The starting design is a 92-residue helical minibinder, and its target is a DNA-binding transcriptional regulator of the ArsR family from Nocardiopsis.

Target: MLTSEQRLSAIQRLGRALSDPTRCRLLLALLEGPDYPAGLADRLELTRQNVSNHLACLRDCGLVRTQARGRQVSYELVDASLAHALEDLLGVVWGTTQPHEPSGPQSSEGQPAEPRK

Starting design: SSEEEIEEIIEALAEELEDMPPEIRELFEEFARALLAAIEGGDEGAEEARSILRELLQKAAREGVPEEVLFSVFGLFLMAMAEYKKKKKKKQ

This is the structural model for those sequences.
Amino acid sequence: MLTSEQRLSAIQRLGRALSDPTRCRLLLALLEGPDYPAGLADRLELTRQNVSNHLACLRDCGLVRTQARGRQVSYELVDASLAHALEDLLGVVWGTTQPHEPSGPQSSEGQPAEPRK
Amino acid sequence: SSEEEIEEIIEALAEELEDMPPEIRELFEEFARALLAAIEGGDEGAEEARSILRELLQKAAREGVPEEVLFSVFGLFLMAMAEYKKKKKKKQ
Repeated sequence: MLTSEQRLSAIQRLGRALSDPTRCRLLLALLEGPDYPAGLADRLELTRQNVSNHLACLRDCGLVRTQARGRQVSYELVDASLAHALEDLLGVVWGTTQPHEPSGPQSSEGQPAEPRK
Repeated sequence: SSEEEIEEIIEALAEELEDMPPEIRELFEEFARALLAAIEGGDEGAEEARSILRELLQKAAREGVPEEVLFSVFGLFLMAMAEYKKKKKKKQ
């Protein structure tokens, strides 16, 4: 169980991780599915080093995880709960169409047909 | 310091929003001012920042502010509120 100080520190690290638009672009790109640093760099028009540095920060904050693919490493959101939270934040706070959810089970599973983790 | 980092993020996000309608830019300025007051221990600043956050995010989203910038505003809020709460605990 975390103390109040540990909880505040964790919230501060999370806030810091989210407070850079470039890191948020990476999180949003990974919401669409797993990808490699090179692919993310191309999609976002960033250097591979810049992307790798931001991904390391997100991993150290506990927001993304890695999966080895031979000599390459892919990144993905740490789990479906994070993906759901990001989508809910977009839909509820920003007024997107996200609250217009299908009646299907996609919002309840870590394996939603959507995420390519 | 955390205060210096928050100020730097505020400046960066103000730049991200500089081309937005005056209403959005003014809401962000009020939000930022409230956050800065909050991290110096001001309860009124913290309460004001919380009341502004939803309106700011929703209006900015309607005006087409990129999602990554909206997330960053939320991240800034989390950083500042954590700092504010740390100072409240120290005072007690």

The binder's fourth helix makes most of the contact. Its F71 sits among target C24, L28, L86, L89, L90 and W94, while its L78 lies against target I11, L14 and G15. From the first helix, binder E5 forms a salt bridge with target R16, and from the third, binder L57 rests on target V93 and W94.

All structures and binding outcomes here are computer predictions, not measurements. Each trial alters the best design so far, called the parent, and is compared with it.

## Trial 1

What does R to H at position 54 do to predicted affinity?

Result: Nothing meaningful. In the third helix, arginine only grazes target V93, and histidine only grazes V92, so there seems little to lose. The parent stays.

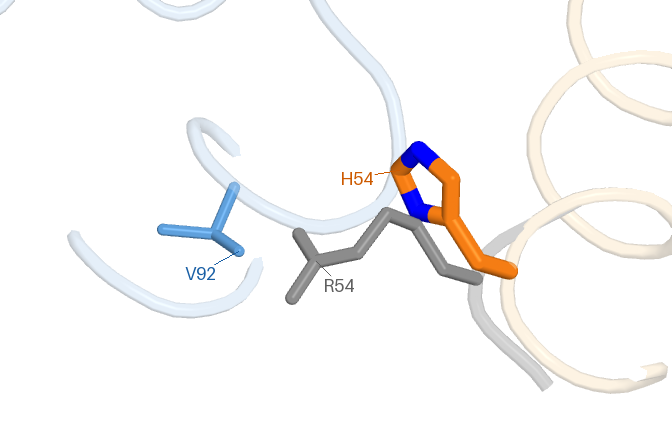
R to H at 54 near target V92, with the old side chain gray, the new one orange and target residues blue. Each close-up shows one of several predicted models, with close polar atoms joined by dashes; the text follows the consensus of the predictions, so the two can differ.

## Trial 2

Are E to W at position 5, E to Q at 67 and E to N at 68 neutral for binding?

Result: No, they are predicted to be very detrimental, and are dropped. In the parent, these glutamates meet target R16, L90 and the P21, C24, R25 patch, respectively. The variant has no reliable pose. Tryptophan cannot keep the salt bridge to R16, but that is only one possible cause.

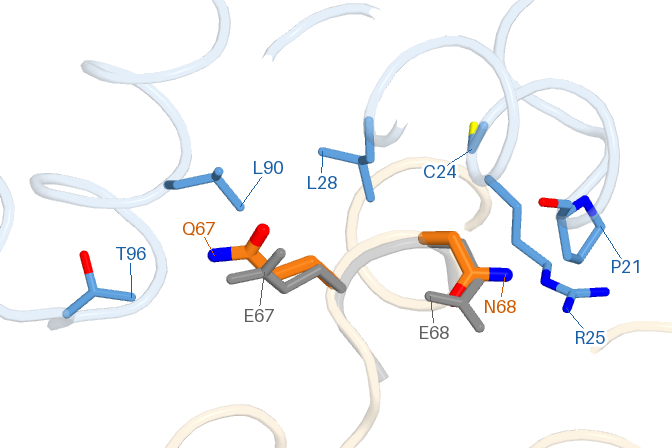
E to N at 68 and E to Q at 67, laid onto the parent's pose near target P21, C24, R25 and L90.

## Trial 3

Does E to H at position 68 give better affinity than the parent has?

Result: No, predicted affinity is poorer, so glutamate stays. Both side chains lie against target P21, C24 and R25. With the neighbours unchanged, the likely difference is charge: glutamate complements the positive R25, whereas histidine is mostly neutral.

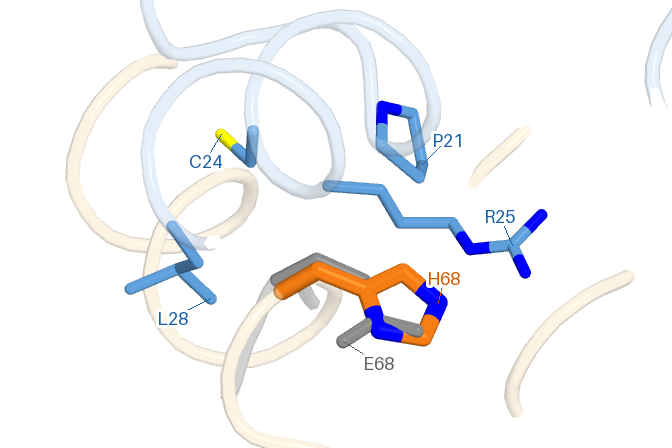
E to H at 68 beside target P21, C24 and R25.

## Trial 4

Do Q to N at position 58 and L to Y at 78 loosen the binder's hold?

Result: Yes, the modelled hold is greatly reduced, and neither is kept. Binder Q58 only brushes target V93 and W94, but L78 fits against I11, L14 and G15. No trustworthy pose emerges. A bulky, polar-tipped tyrosine may crowd that nonpolar surface, though it is not tested alone.

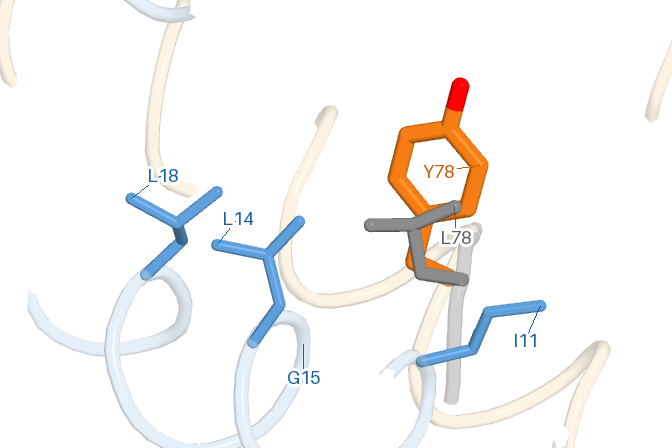
L to Y at 78 beside target I11, L14 and G15.

## Trial 5

Would F to M at position 71, M to Y at 79 and A to N at 82 hurt binding?

Result: Yes, they are predicted to hurt, and the parent stays. Binder M71 keeps target C24, L28 and L90 but loses L86, L89 and W94, and binder E5 no longer packs against target R16. Meanwhile Y79 adds target Q12, N82 hydrogen-bonds to the backbone of target L8, and further hydrogen bonds reach target S19 and Q12. The polar gains apparently fail to repay the lost packing.

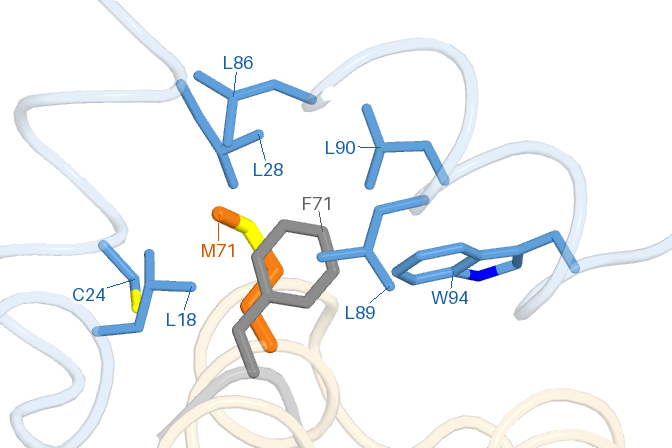
F to M at 71 among target C24, L28, L86, L89, L90 and W94.

## Trial 6

After Q to E at position 58, E to I at 67 and A to Q at 82, does the binder attach better?

Result: No, it is predicted to attach far less well, so all are discarded. The original residues lie near target V93 and W94, against L90, and against Q12, respectively. Glutamine may be too large for the alanine's place, but without a dependable pose the contacts cannot say.

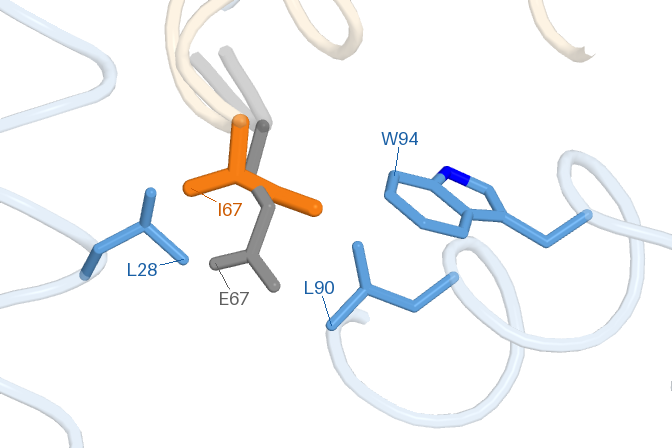
E to I at 67 near target L28, L90 and W94.

## Trial 7

What do E to W at position 16 and S to M at 72 do to affinity?

Result: They lower predicted affinity sharply and are dropped. Binder E16 scarcely reaches target P21, while S72 tucks against S19 and P21 and hydrogen-bonds to the backbone of L18. The variant's placement is uncertain. Methionine lacks the hydroxyl and needs more room, though the tryptophan could also contribute.

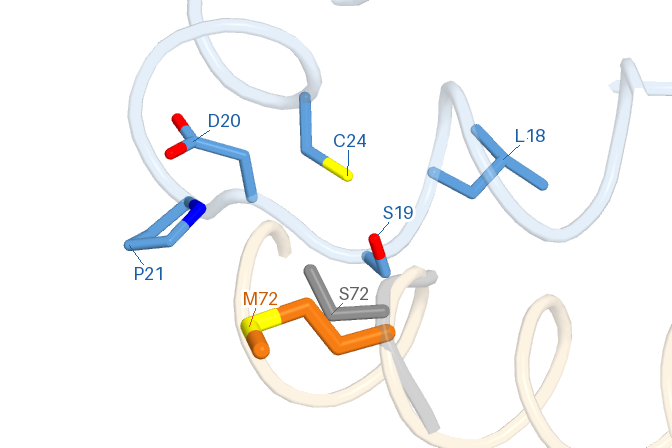
S to M at 72 beside target L18, S19 and P21.

## Trial 8

Are L to M at position 57, E to P at 67 and M to I at 79 neutral?

Result: No, they are detrimental in the prediction, and the parent stays. The old side chains cover target V93 and W94, L90, and G15 and R16, respectively; the new ones cannot be placed with confidence. Proline and beta-branched isoleucine both suit helices less well, so they may unsettle the fourth helix.

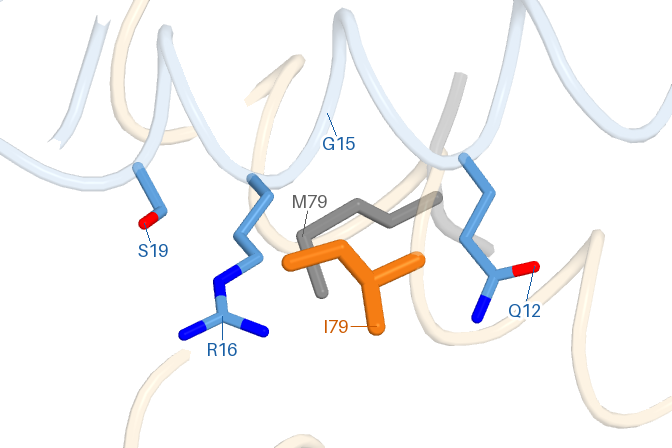
M to I at 79 beside target G15 and R16.

## Trial 9

Do E to M at position 68 and E to K at 83 improve on the parent's affinity?

Result: No, computed affinity is much poorer, and neither is kept. Binder E83 hardly meets target Q12, whereas E68 lies beside R25. No clear pose results. Losing the negative charge at 68 would fit the histidine trial, although the charge reversal at 83 may matter too.

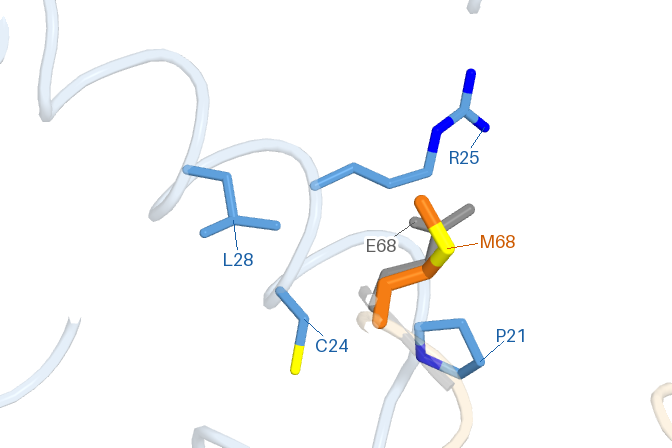
E to M at 68 beside target P21, C24 and R25.

## Trial 10

Do E to N at position 67, E to A at 83 and K to F at 86 weaken the hold?

Result: No, the predicted hold is about the same, so the parent stays. Binder N67 keeps target L90 and adds a hydrogen bond to W94, while A83 loses a marginal contact. Binder F86 gives up lysine's hydrogen bond to target Q12 but lies against E5, L8 and S9. Gains and losses may cancel.

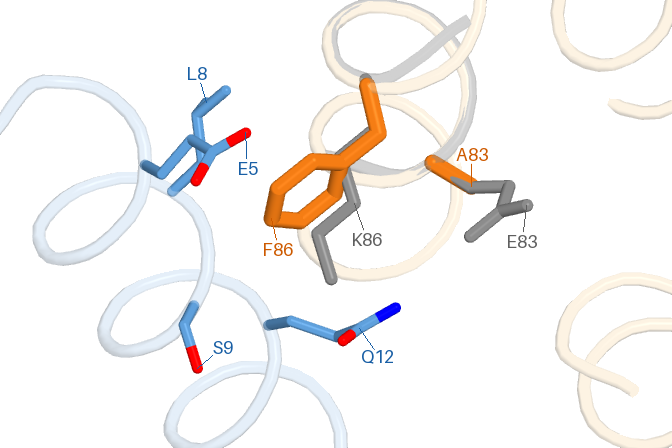
K to F at 86 and E to A at 83 near target E5, L8, S9 and Q12.

## Trial 11

Would F to Y at position 74 hurt how the binder sticks?

Result: No, the model expects no real effect, and phenylalanine stays. Either ring rests on target L89, and the added hydroxyl seems tolerated without finding a partner.

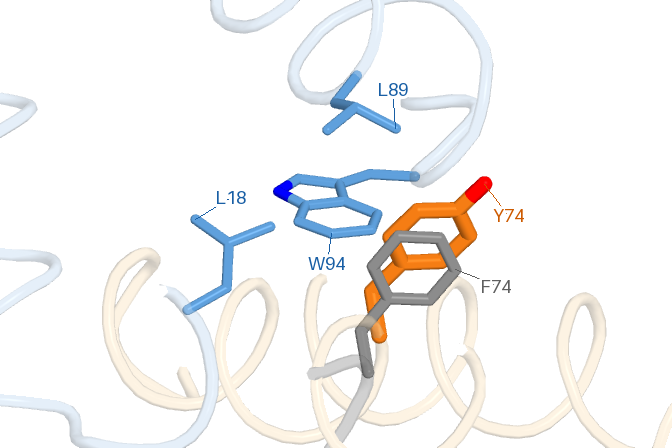
F to Y at 74 near target L18, L89 and W94.

## Trial 12

After I to L at position 39, does the binder attach better?

Result: Yes, it is predicted to attach better, and this becomes the parent. Neither residue, in the second helix, makes a lasting target contact. Elsewhere, binder L13 now meets target P21, and binder E83 hydrogen-bonds to target Q12. The effect is presumably indirect, perhaps through how the binder's helices settle together.

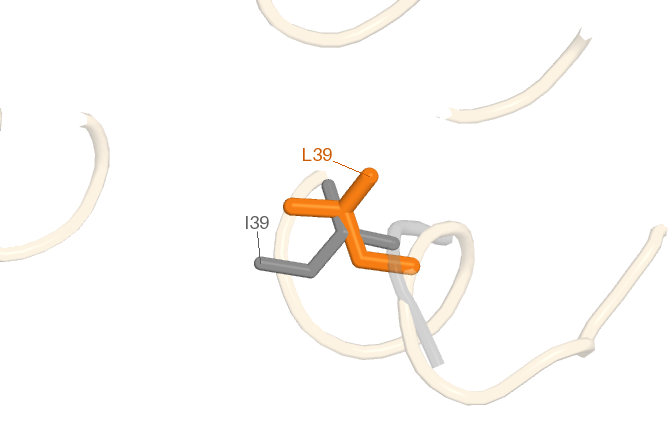
I to L at 39, with no target residue close enough to draw.

## Trial 13

What do Q to R at position 58 and F to L at 71 do to affinity?

Result: They raise predicted affinity, and both carry forward. Where glutamine only skims target V93 and G95, the longer arginine hydrogen-bonds to the backbone of V93. Binder L71 keeps target C24 and L86 and trades L28, L89 and L90 for L18 and W94. Leucine may seat differently in this hydrophobic pocket, but either change could account for the gain.

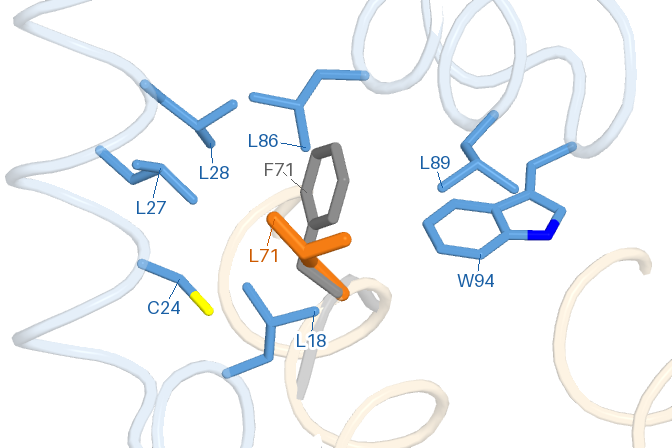
F to L at 71 among target L18, C24, L28, L86 and W94.

## Trial 14

Are E to M at position 83, K to A at 85 and K to L at 89 neutral?

Result: No, they are predicted to be beneficial, and all join the parent. Binder M83 packs against target Q12 instead of hydrogen-bonding to it, and A85 keeps the contact with target L8. Binder L89 exchanges lysine's hydrogen bond to target S4 for packing against S4, E5 and L8. The backbone of binder G75 also gains a hydrogen bond to target S19. Together, these nonpolar residues plausibly cover the target's first helix better.

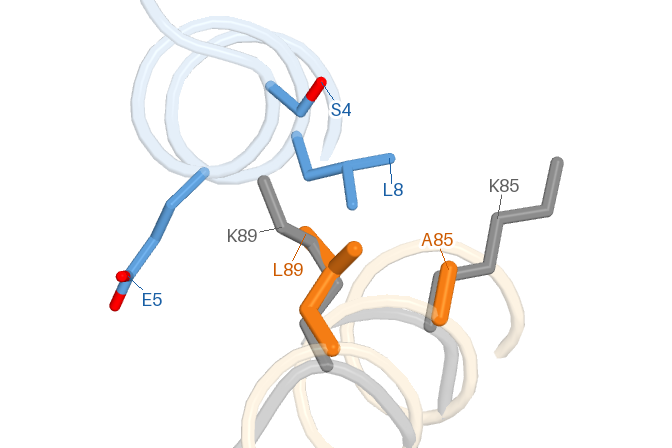
K to L at 89 and K to A at 85 beside target S4, E5 and L8.

## Trial 15

Do L to V at position 57, L to F at 71 and L to A at 76 give better affinity?

Result: No, predicted affinity is far poorer, and the parent stays. Binder V57 shifts from target W94 to V93, and the restored F71 gains target L89 but loses L18 and W94. Binder A76 retains the backbone hydrogen bond to target S19, while R58 loses its bond to target V93. Reduced cover of W94 may matter, even though binder E67 moves onto it.

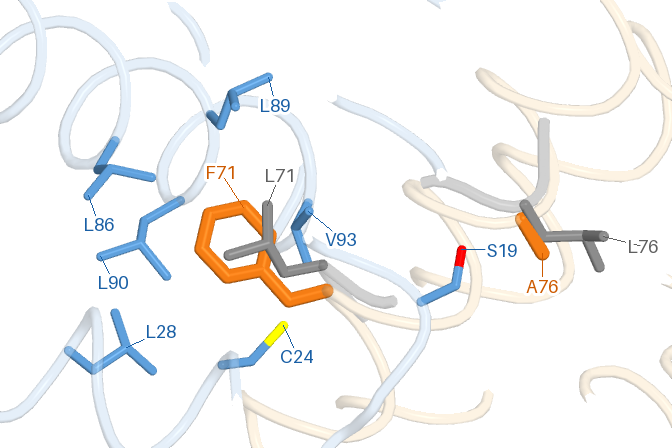
L to F at 71 and L to A at 76 near target S19, C24, L28, L86 and L89.

## Trial 16

Do L to F at position 57 and M to E at 79 reduce the hold?

Result: Yes, the modelled hold falls steeply, and both are dropped. Binder F57 leaves target W94 for L89. Binder E79 keeps target G15 and R16 and forms a salt bridge with R16, yet binder E5, I9 and L13 lose their packing against target R16, S19 and P21. A new salt bridge seemingly cannot offset that wider disruption.

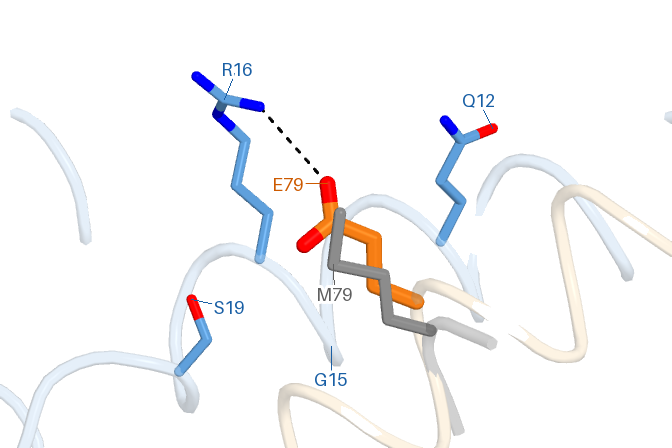
M to E at 79 beside target G15 and R16.

## Trial 17

Would L to I at position 57, S to G at 72 and A to L at 82 hurt binding?

Result: Yes, they are predicted to hurt badly, and none is kept. In the parent, these positions meet target W94, S19 and P21, and I11 and Q12, respectively. The variant finds no convincing pose. Glycine may loosen the helix and leucine may crowd position 82, but the causes cannot be separated.

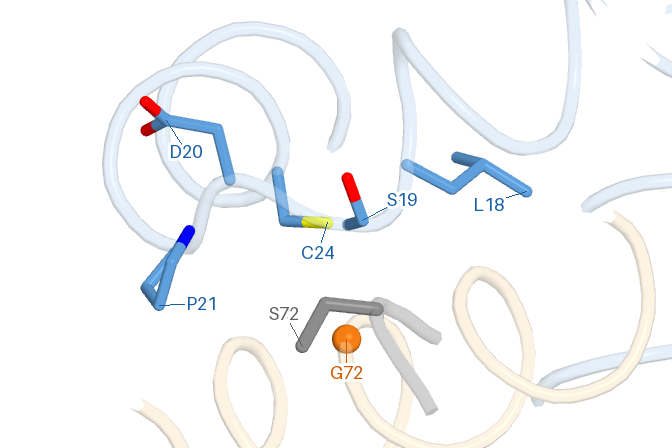
S to G at 72 beside target S19 and P21.

## What the target wants

The best design comes from trial 14. It carries L39, R58, L71, M83, A85 and L89, has a confidently modelled interface, and is predicted to bind far better than the start.

Final design: SSEEEIEEIIEALAEELEDMPPEIRELFEEFARALLAALEGGDEGAEEARSILRELLRKAAREGVPEEVLLSVFGLFLMAMAMYAKKKLKKQ

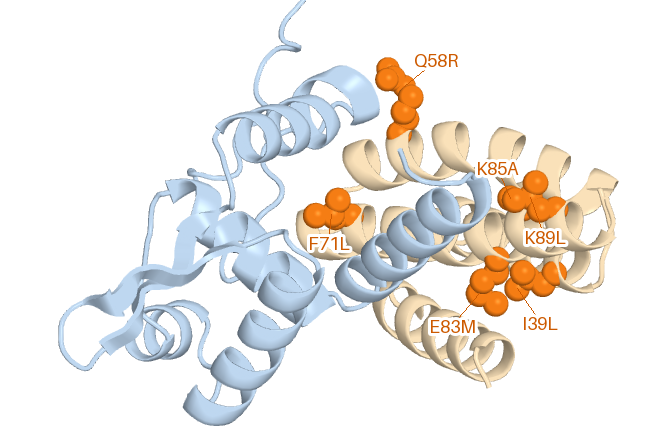
The final complex, with the target pale blue, the binder pale orange and side chains that differ from the start as orange spheres.

The predictions favor a largely nonpolar face along the binder's fourth helix: leucine at 71 in the pocket formed by target L18, C24, L28, L86 and W94, an aromatic ring at 74, leucine at 78 and methionine at 79. Toward its end, they favor methionine at 83, alanine at 85 and leucine at 89 as a group, covering target S4 to Q12. Leucine at 57 rests on target W94, and leucine at 39 seems to help indirectly.

Around that face, the favored design keeps glutamates at 5 and 68 beside target R16 and R25, arginine at 58 reaching the target backbone, and small residues at 72 and 82.

The predictions discourage replacing E68, where histidine alone is detrimental. More tentatively, since these changes come in groups, they discourage replacing L57 or S72, enlarging 78 or 82, putting proline or glycine in the fourth helix, and gaining polar contacts at the expense of established packing.